The target was a putative bacterial pterin-4-alpha-carbinolamine dehydratase. The site, approached by an antibody Fv, comprised several strands, their adjoining loops and parts of the flanking helices.

Target sequence: MKALSEKQINEKLNEFEGWDYHEGALHTIFEFEDFKEAFSAMTRIAFEAEKMQHHPEWSNVYNSLEIYLSTHDADGVTEKDFELAKIIDDLIG

Starting Fv: VH: EVQLVQSGAEVKKPGSSVKVSCKASGYTHRKYFIHWVRQAPGQGLEWIGEIDDSDGETKYNQKFKDRATLTVDKSTSTAYMELSSLRSEDTAVYYCARRPDTRDNRYFRVWGQGTLVTVSS VL: DIQMTQSPSSVSASVGDRVTITCKASQSIDYLLAWYQQKPGKSPKLLIYKGNILQSGVPSRFSDSGSGTDFTLTISSLQPEDFATYFCQQGYSDIFTFGGGTKVEIK

The two are predicted to dock like this:
């Protein structure tokens, strides 16, 4: 799978208001009411990520969830990263 | 998609204040900035300021900083712009607009419908 | 504050004409410029952002060129629905500013 160009990435980001292209990856930050809600969201995302065999690089501090999506084999962002971003947005909003 | 719905038109006398509301539809777990922009009849767009909808931090156009107050009510997803000491030249359509707190989204894809504020004696 | 000087203030053109609108910043804003279209009684509509990225649903006859201080919006073949006022906006500084607007009238 081939990495998208920055222009292609920015054009696709038109459909993903809460995401940007940052440090070679699609990037977003969610803030939940508390840790329980953040962890619940991570659990729901994890099931979908495992189903499609494409996993986020992410970190969680208390109620904050920071997510980076990229494709290591392609050394950049691919269509799979956008597919997962859409799944995440559908789950969390 | 997200919609921004503003309060209705207002008619005010010189020297009074107006408070315009801007309610975001839909629930979100993301940080956004709400911006306020006005447009006098037949004129261009003039930026008033922005407010962080999560912590209430504000930045103002220097022209308005002594008269404008931006606030948010997180429980109702509603932002407010209050403009005091009104004069006839404050007659304008007042828009709210929203941008996500991301590195490159320094523009406004989502706008409210506008609120006409008329200042006359 | 970064001042945005937009010209011309108005232009009258025929369907099919090429229309150009310029926007000059008082200092470099890199590529952080957006263009908006506004029709009477309506809110502004985003056309182009980050200097050359077309917003979804905007016809390809709209384009932008430039960087730094000088930017140009081009409508390659004017259509009747392009009758509107156009604004540029810089997002480089913490204080956002708009150009004065260009009214495009169909002859």
């Amino acid at each position: 799978m081939k990495a998208l160009s920055e222009k292609q990435i920015n054009e696709k980001l038109n459909e993903f208001e809460g995401w940007d292209y940052h440090e070679g990856a699609l990037h977003t930050i969610f803030e939940f009411e508390d840790f329980k809600e953040a962890f619940s969201a991570m659990t729901r995302i994890a099931f979908e990520a495992e189903k499609m065999q494409h996993h986020p690089e992410w970190s969680n501090v208390y109620n904050s969830l920071e997510i980076y999506l990229s494709t290591h084999d392609a050394d950049g962002v691919t269509e799979k990263d956008f597919e997962l971003a859409k799944i995440i947005d559908d789950l969390i909003g | 998609e997200v919609q921004l719905v503003q309060s209705g038109a207002e008619v005010k006398k010189p020297g009074s204040s107006v408070k315009v509301s801007c309610k975001a539809s839909g629930y979100t777990h993301r940080k956004y900035f709400i911006h306020w922009v006005r447009q006098a009849p037949g004129q261009g767009l003039e930026w008033i300021g922005e407010i962080d909808d999560s912590d209430g931090e504000t930045k103002y156009n220097q022209k308005f900083k002594d008269r404008a107050t931006l606030t948010v009510d997180k429980s109702t997803s509603t932002a407010y712009m209050e403009l005091s000491s009104l004069r006839s030249e404050d007659t304008a359509v007042y828009y709210c607009a929203r941008r996500p707190d991301t590195r490159d989204n320094r523009y406004f894809r989502v706008w409210g419908q506008g609120t006409l504020v008329t200042v006359s004696s | 504050d970064i001042q945005m000087t937009q010209s011309p203030s108005s232009v009258s053109a025929s369907v099919g004409d090429r229309v150009t609108i310029t926007c000059k910043a008082s200092q470099s804003i890199d590529y952080l410029l957006a263009w908006y279209q506004q029709k009477p009684g309506k809110s502004p509509k985003l056309l182009i952002y980050k200097g050359n990225i077309l917003q979804s649903g905007v016809p390809s006859r709209f384009s932008d060129s430039g960087s730094g201080t000088d930017f140009t919006l081009t409508i390659s073949s004017l259509q009747p629905e392009d009758f509107a006022t156009y604004f540029c906006q810089q997002g480089y500084s913490d204080i956002f500013t708009f150009g004065g607007g260009t009214k495009v009238e169909i002859k």

All structures and outcomes were computed, not measured. Numbering is sequential along each chain. Binder residues are marked VH or VL, and unmarked residues belong to the target. Each design was built on and compared with the best so far, termed the template.

Design 1 combined VH R30W and VH T102Y. The arginine had formed a salt bridge with D89, hydrogen-bonded to T28 and the G18 backbone, and contacted F30; the threonine had rested on D20. Predicted binding was greatly reduced. No reliable pose emerged, but lost polar contacts or added aromatic bulk may have been responsible.

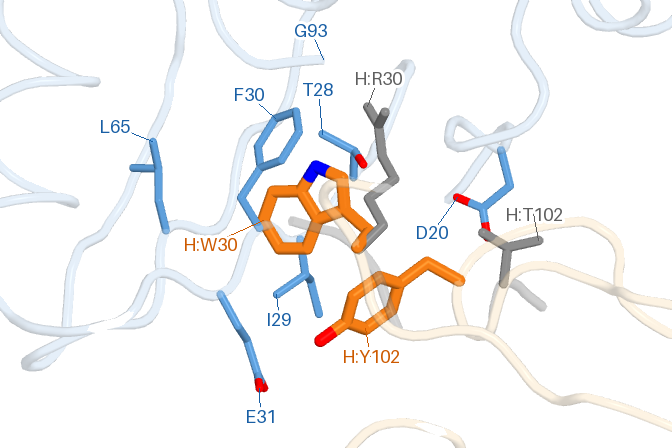
VH R30W and VH T102Y overlaid on the earlier pose near D20, T28 and F30, with old side chains gray, new ones orange and target residues blue. Here and below, any dashes link polar atoms that lie close in one sampled model; the discussion ignores those that don't recur across predictions.

Design 2 introduced VH N105W in CDR-H3, where the asparagine had grazed W19. This made little difference to modelled binding. The tryptophan only brushed L13, F16, G18 and W19, apparently burying little of its ring, and VL S56 lost contact with N14.

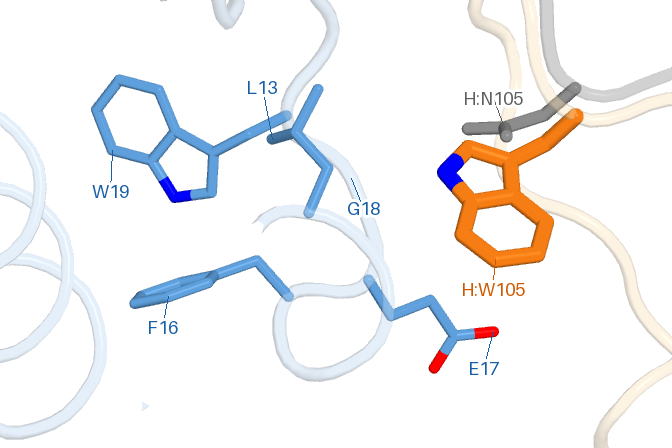
VH N105W near L13, F16, G18 and W19.

Design 3 carried VH T102G, VH D104I and VL I53R. The threonine had contacted D20, the aspartate had skimmed D20 and Y21, and the isoleucine had lain against N10. Binding was expected to fall. The Fv could not be placed reliably, leaving the cause unresolved.

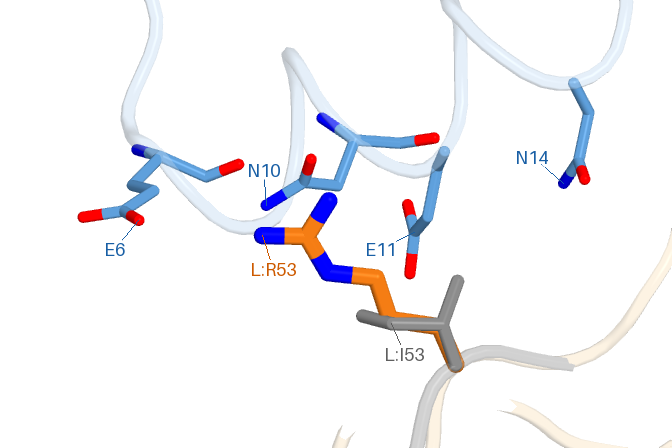
VL I53R overlaid on the earlier pose near N10, E11 and N14.

Design 4 paired VH Y32V, at a marginal contact with E17, with VH R109G, at a hydrogen bond to N14. The substitutions reduced predicted affinity. Neither new residue held a steady contact, probably for lack of reach, although VH R30 gained a bond to the E17 backbone and VH T102 met G18.

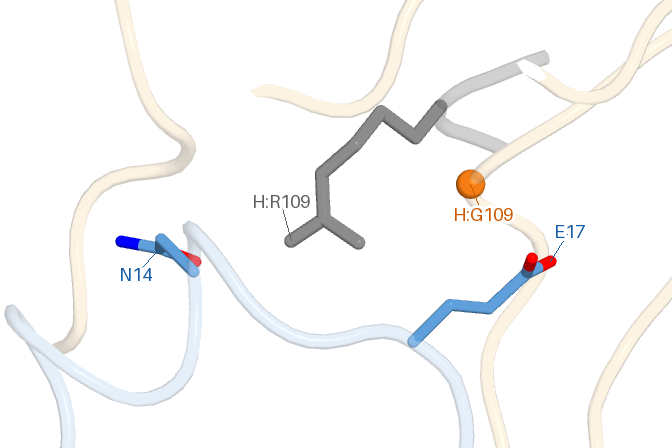
VH R109G near N14 and E17.

Design 5 combined VH H29I and VL L54Q. The histidine had nestled against F30, F32 and I92 and hydrogen-bonded to the E31 backbone; the leucine backbone had bonded to N14. Computed binding was reduced. No dependable pose was obtained, though isoleucine's inability to form side-chain hydrogen bonds may have contributed.

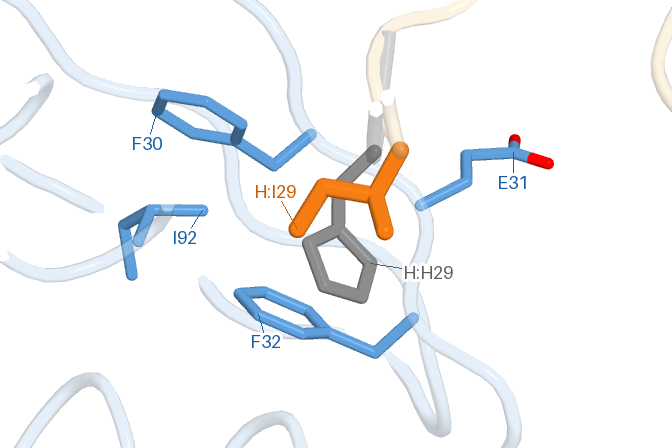
VH H29I near F30, E31, F32 and I92.

Design 6, VH Y32F, removed the hydroxyl from a tyrosine that had lightly touched E17. Modelled binding was essentially unaffected. The phenylalanine lay against E17, suggesting that the hydroxyl added little in this pose. The starting Fv remained the template.

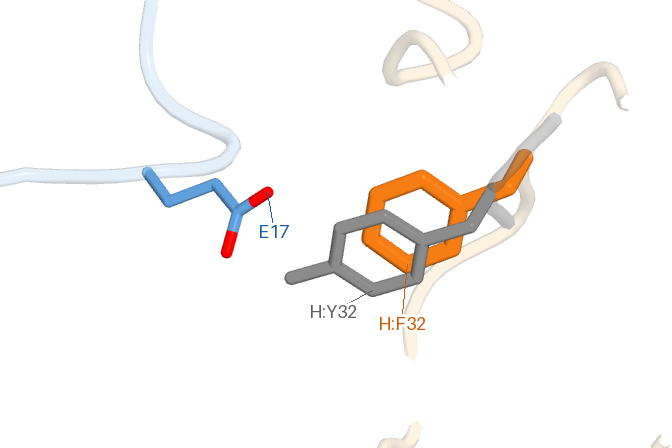
VH Y32F beside E17.

Design 7 carried VH D52R in CDR-H2 and VH D101M in CDR-H3, replacing aspartates without steady target contacts. Binding was predicted to rise, and this design became the template. The methionine paired backbone to backbone with I29 and leaned on E31, which the arginine grazed. VH S54 gained a hydrogen bond to E31, while VH H29 exchanged its E31 backbone pairing and F32 contact for contacts with G93. Removing negative charge near E31 plausibly let CDR-H3 settle along the strand, but neither substitution was tested alone.

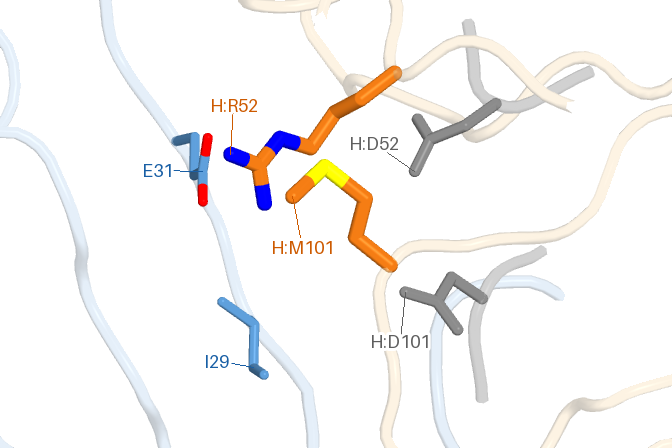
VH D101M and VH D52R near I29 and E31.

Design 8 introduced VH D104N. In the new template, the aspartate had hydrogen-bonded to D20 and H22, with its negative charge close to that of D20. The substitution enhanced predicted affinity and was carried forward. The pose shifted, and the asparagine bonded to D20 and the G18 and I29 backbones while resting against T28 and I29. VH K31 and VH R52 also engaged E33. The likely explanation was that the amide relieved charge repulsion and supplied a hydrogen-bond donor that the carboxylate lacked.

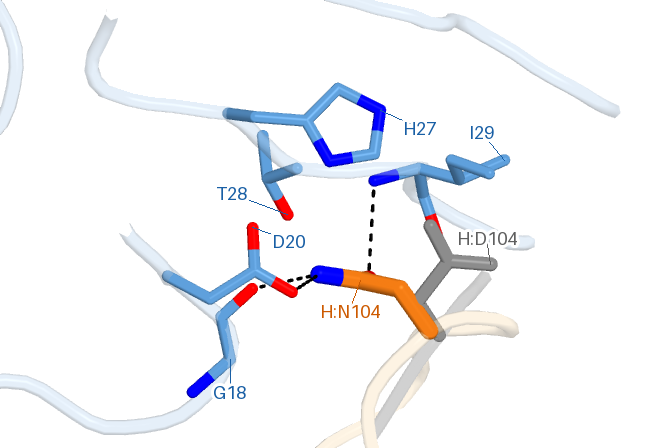
VH D104N near G18, D20, T28 and I29, with the old binder overlaid on the new pose.

Design 9 combined VH Y32R and VH M101N. The tyrosine had hydrogen-bonded to E17, and the methionine had paired with the E31 backbone and contacted F32. Predicted binding was sharply reduced. The arginine formed a salt bridge with E17 and the asparagine bonded to the E31 backbone, but the F32 contact disappeared, as did that between VH R52 and E33. Lost packing may have outweighed the new charge pair.

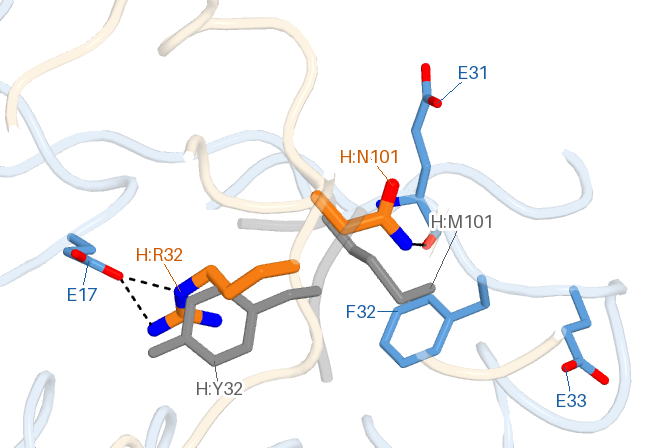
VH M101N and VH Y32R near E17, E31, F32 and E33.

Design 10 paired VH M101K, at the same methionine, with VH T102L, at a threonine lying against G18, I29 and F30. Together they severely weakened modelled binding. In a shifted pose, the lysine merely skimmed E31, the leucine lay against G18, W19 and D20, and VH K31 and VH R52 released E33. CDR-H3 appeared to have lost its alignment with the strand.

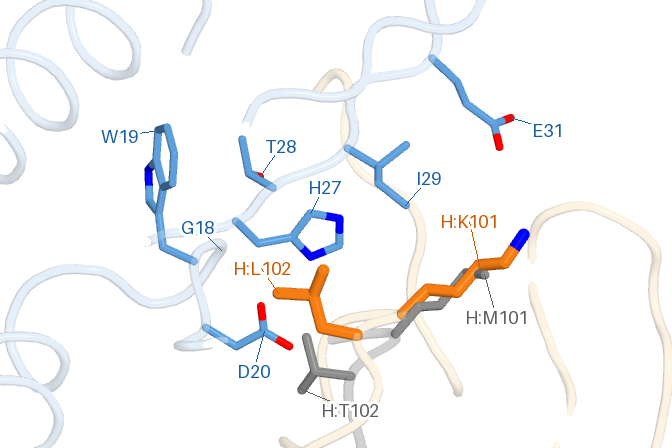
VH T102L and VH M101K near G18, W19, D20 and E31, with the old binder overlaid on the new pose.

Design 11 introduced VL Q55Y in CDR-L2, where the glutamine had scarcely reached N14. Binding was expected to hold about steady, and the template was retained. The tyrosine made equally little contact with N14, consistent with a peripheral position.

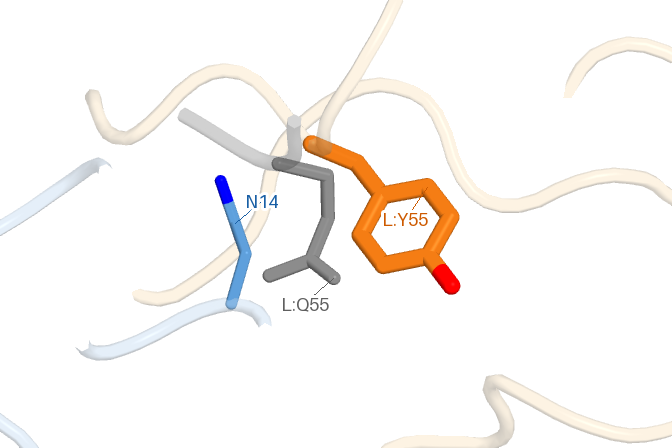
VL Q55Y beside N14.

Design 12 carried VH R30L, VH K31R and VL L32Y. VH R30 had formed a salt bridge with D89, bonded to the E17 backbone and contacted F30 and G93. VH K31 had formed a salt bridge with E33, and VL L32 had no stable contact. The substitutions enhanced computed affinity, and all three entered the template. VH R31 kept the E33 bridge, bonded to the E31 and I92 backbones, and lay against F32, I92 and G93. VH R52 gained a salt bridge with E31, and VH D55 met E33. Neither the new leucine nor the tyrosine steadily engaged the target, so the arginine's broad, donor-rich tip was the likeliest contributor, although its effect was not isolated.

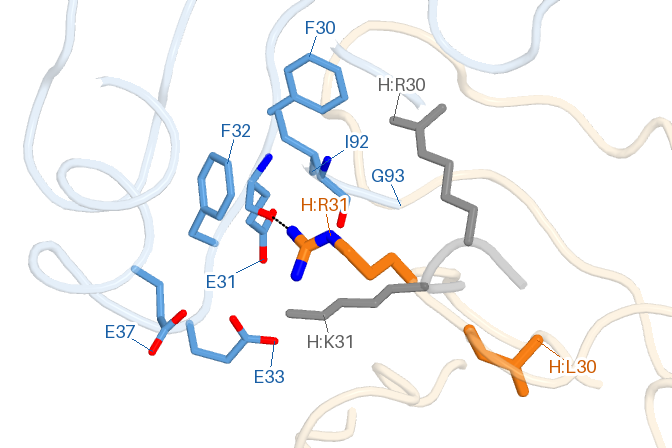
VH K31R and VH R30L near E31, F32, E33, I92 and G93.

Design 13 combined VH M101F and VH N105Y. The methionine had paired with the E31 backbone, and the asparagine had rested on G18. Predicted binding was much reduced. The backbone pairing persisted and the tyrosine covered E17 and G18, while VH Y32 lost its bond to E17 and VH D55 left E33. Ring bulk may have disturbed the fit, but new hydrogen bonds also formed elsewhere, and the contacts did not explain so large a decline.

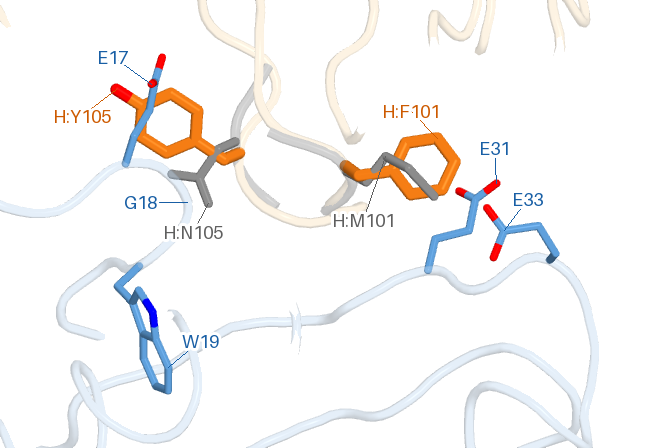
VH M101F and VH N105Y near E17, G18 and E31.

Design 14 carried VH R31G, VH T102A and VL Q55L. The arginine had engaged E31 through E33, I92 and G93, the threonine had contacted I29 and F30, and the glutamine had grazed N14. The combination greatly impaired modelled binding. No reliable pose remained, plausibly because two well-engaged VH side chains had been cut back.

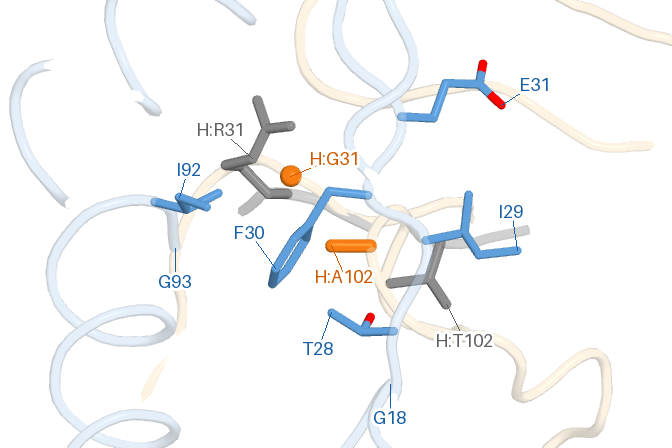
VH T102A and VH R31G overlaid on the earlier pose near I29, F30, E31 and I92.

Design 15 combined VH Y32F, VH R98N and VH N104D. The tyrosine and arginine had held E17 by a hydrogen bond and a salt bridge, respectively; the asparagine had bonded to D20 and the G18, H27 and I29 backbones. Binding was predicted to fall steeply. Both E17 contacts vanished, the pose shifted, and VH R31 lost its E33 bridge. The aspartate again lay by H22 and the like-charged D20. This reversal of design 8 probably contributed, as may the release of E17, and new salt bridges elsewhere did not compensate.

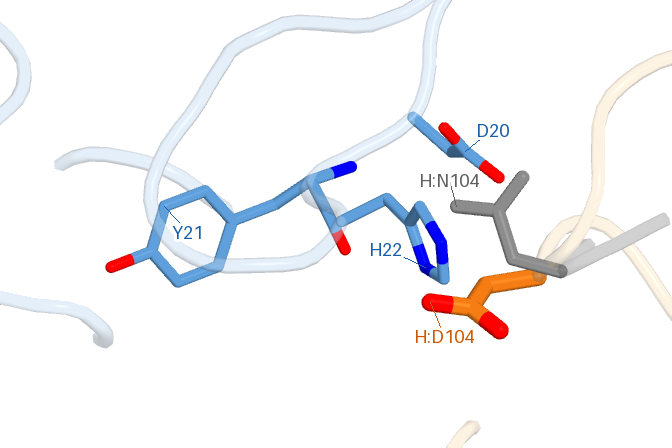
VH N104D near D20, Y21 and H22, with the old binder overlaid on the new pose.

Design 12 was the best overall, with a confidently modelled interface and far better predicted binding than the starting Fv. It carried VH R30L, VH K31R, VH D52R, VH D101M, VH D104N and VL L32Y.

Final Fv: VH: EVQLVQSGAEVKKPGSSVKVSCKASGYTHLRYFIHWVRQAPGQGLEWIGEIRDSDGETKYNQKFKDRATLTVDKSTSTAYMELSSLRSEDTAVYYCARRPMTRNNRYFRVWGQGTLVTVSS VL: DIQMTQSPSSVSASVGDRVTITCKASQSIDYYLAWYQQKPGKSPKLLIYKGNILQSGVPSRFSDSGSGTDFTLTISSLQPEDFATYFCQQGYSDIFTFGGGTKVEIK

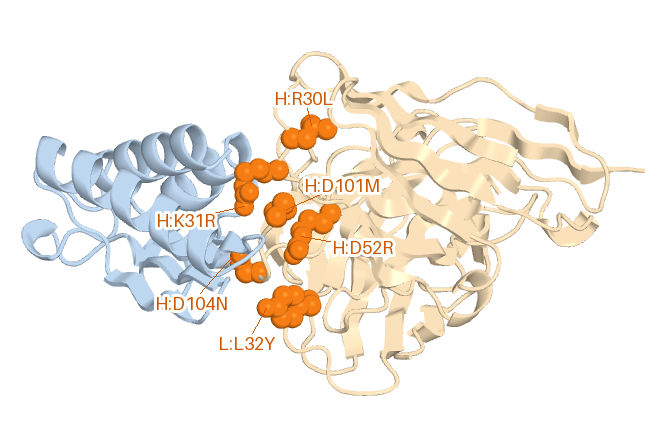
The final complex, with the target pale blue, the binder pale orange and side chains that differ from the start as orange spheres.

Overall, the predictions favored a binder that followed the target's exposed backbone and complemented its acidic side chains. CDR-H3 formed the core, with VH M101 and VH R103 pairing with the E31 and I29 backbones and VH T102 fitting against I29 and F30. The clearest preference was for a neutral hydrogen-bonding amide, VH N104, beside D20. Around this core, the favored arrangement set VH R31 against E33 and the F32 and I92 patch, VH R52 against E31, VH R98 and VH Y32 against E17, and VL K50 against D20. The predictions argued against aspartate near D20 and probably near E31, and against shortening the side chains that reached E17 or E33. They also favored keeping the flexible, nonpolar VH M101 and the compact VH T102, although these were only ever replaced alongside other residues. Aromatic rings added alone at marginal contacts brought no predicted gain.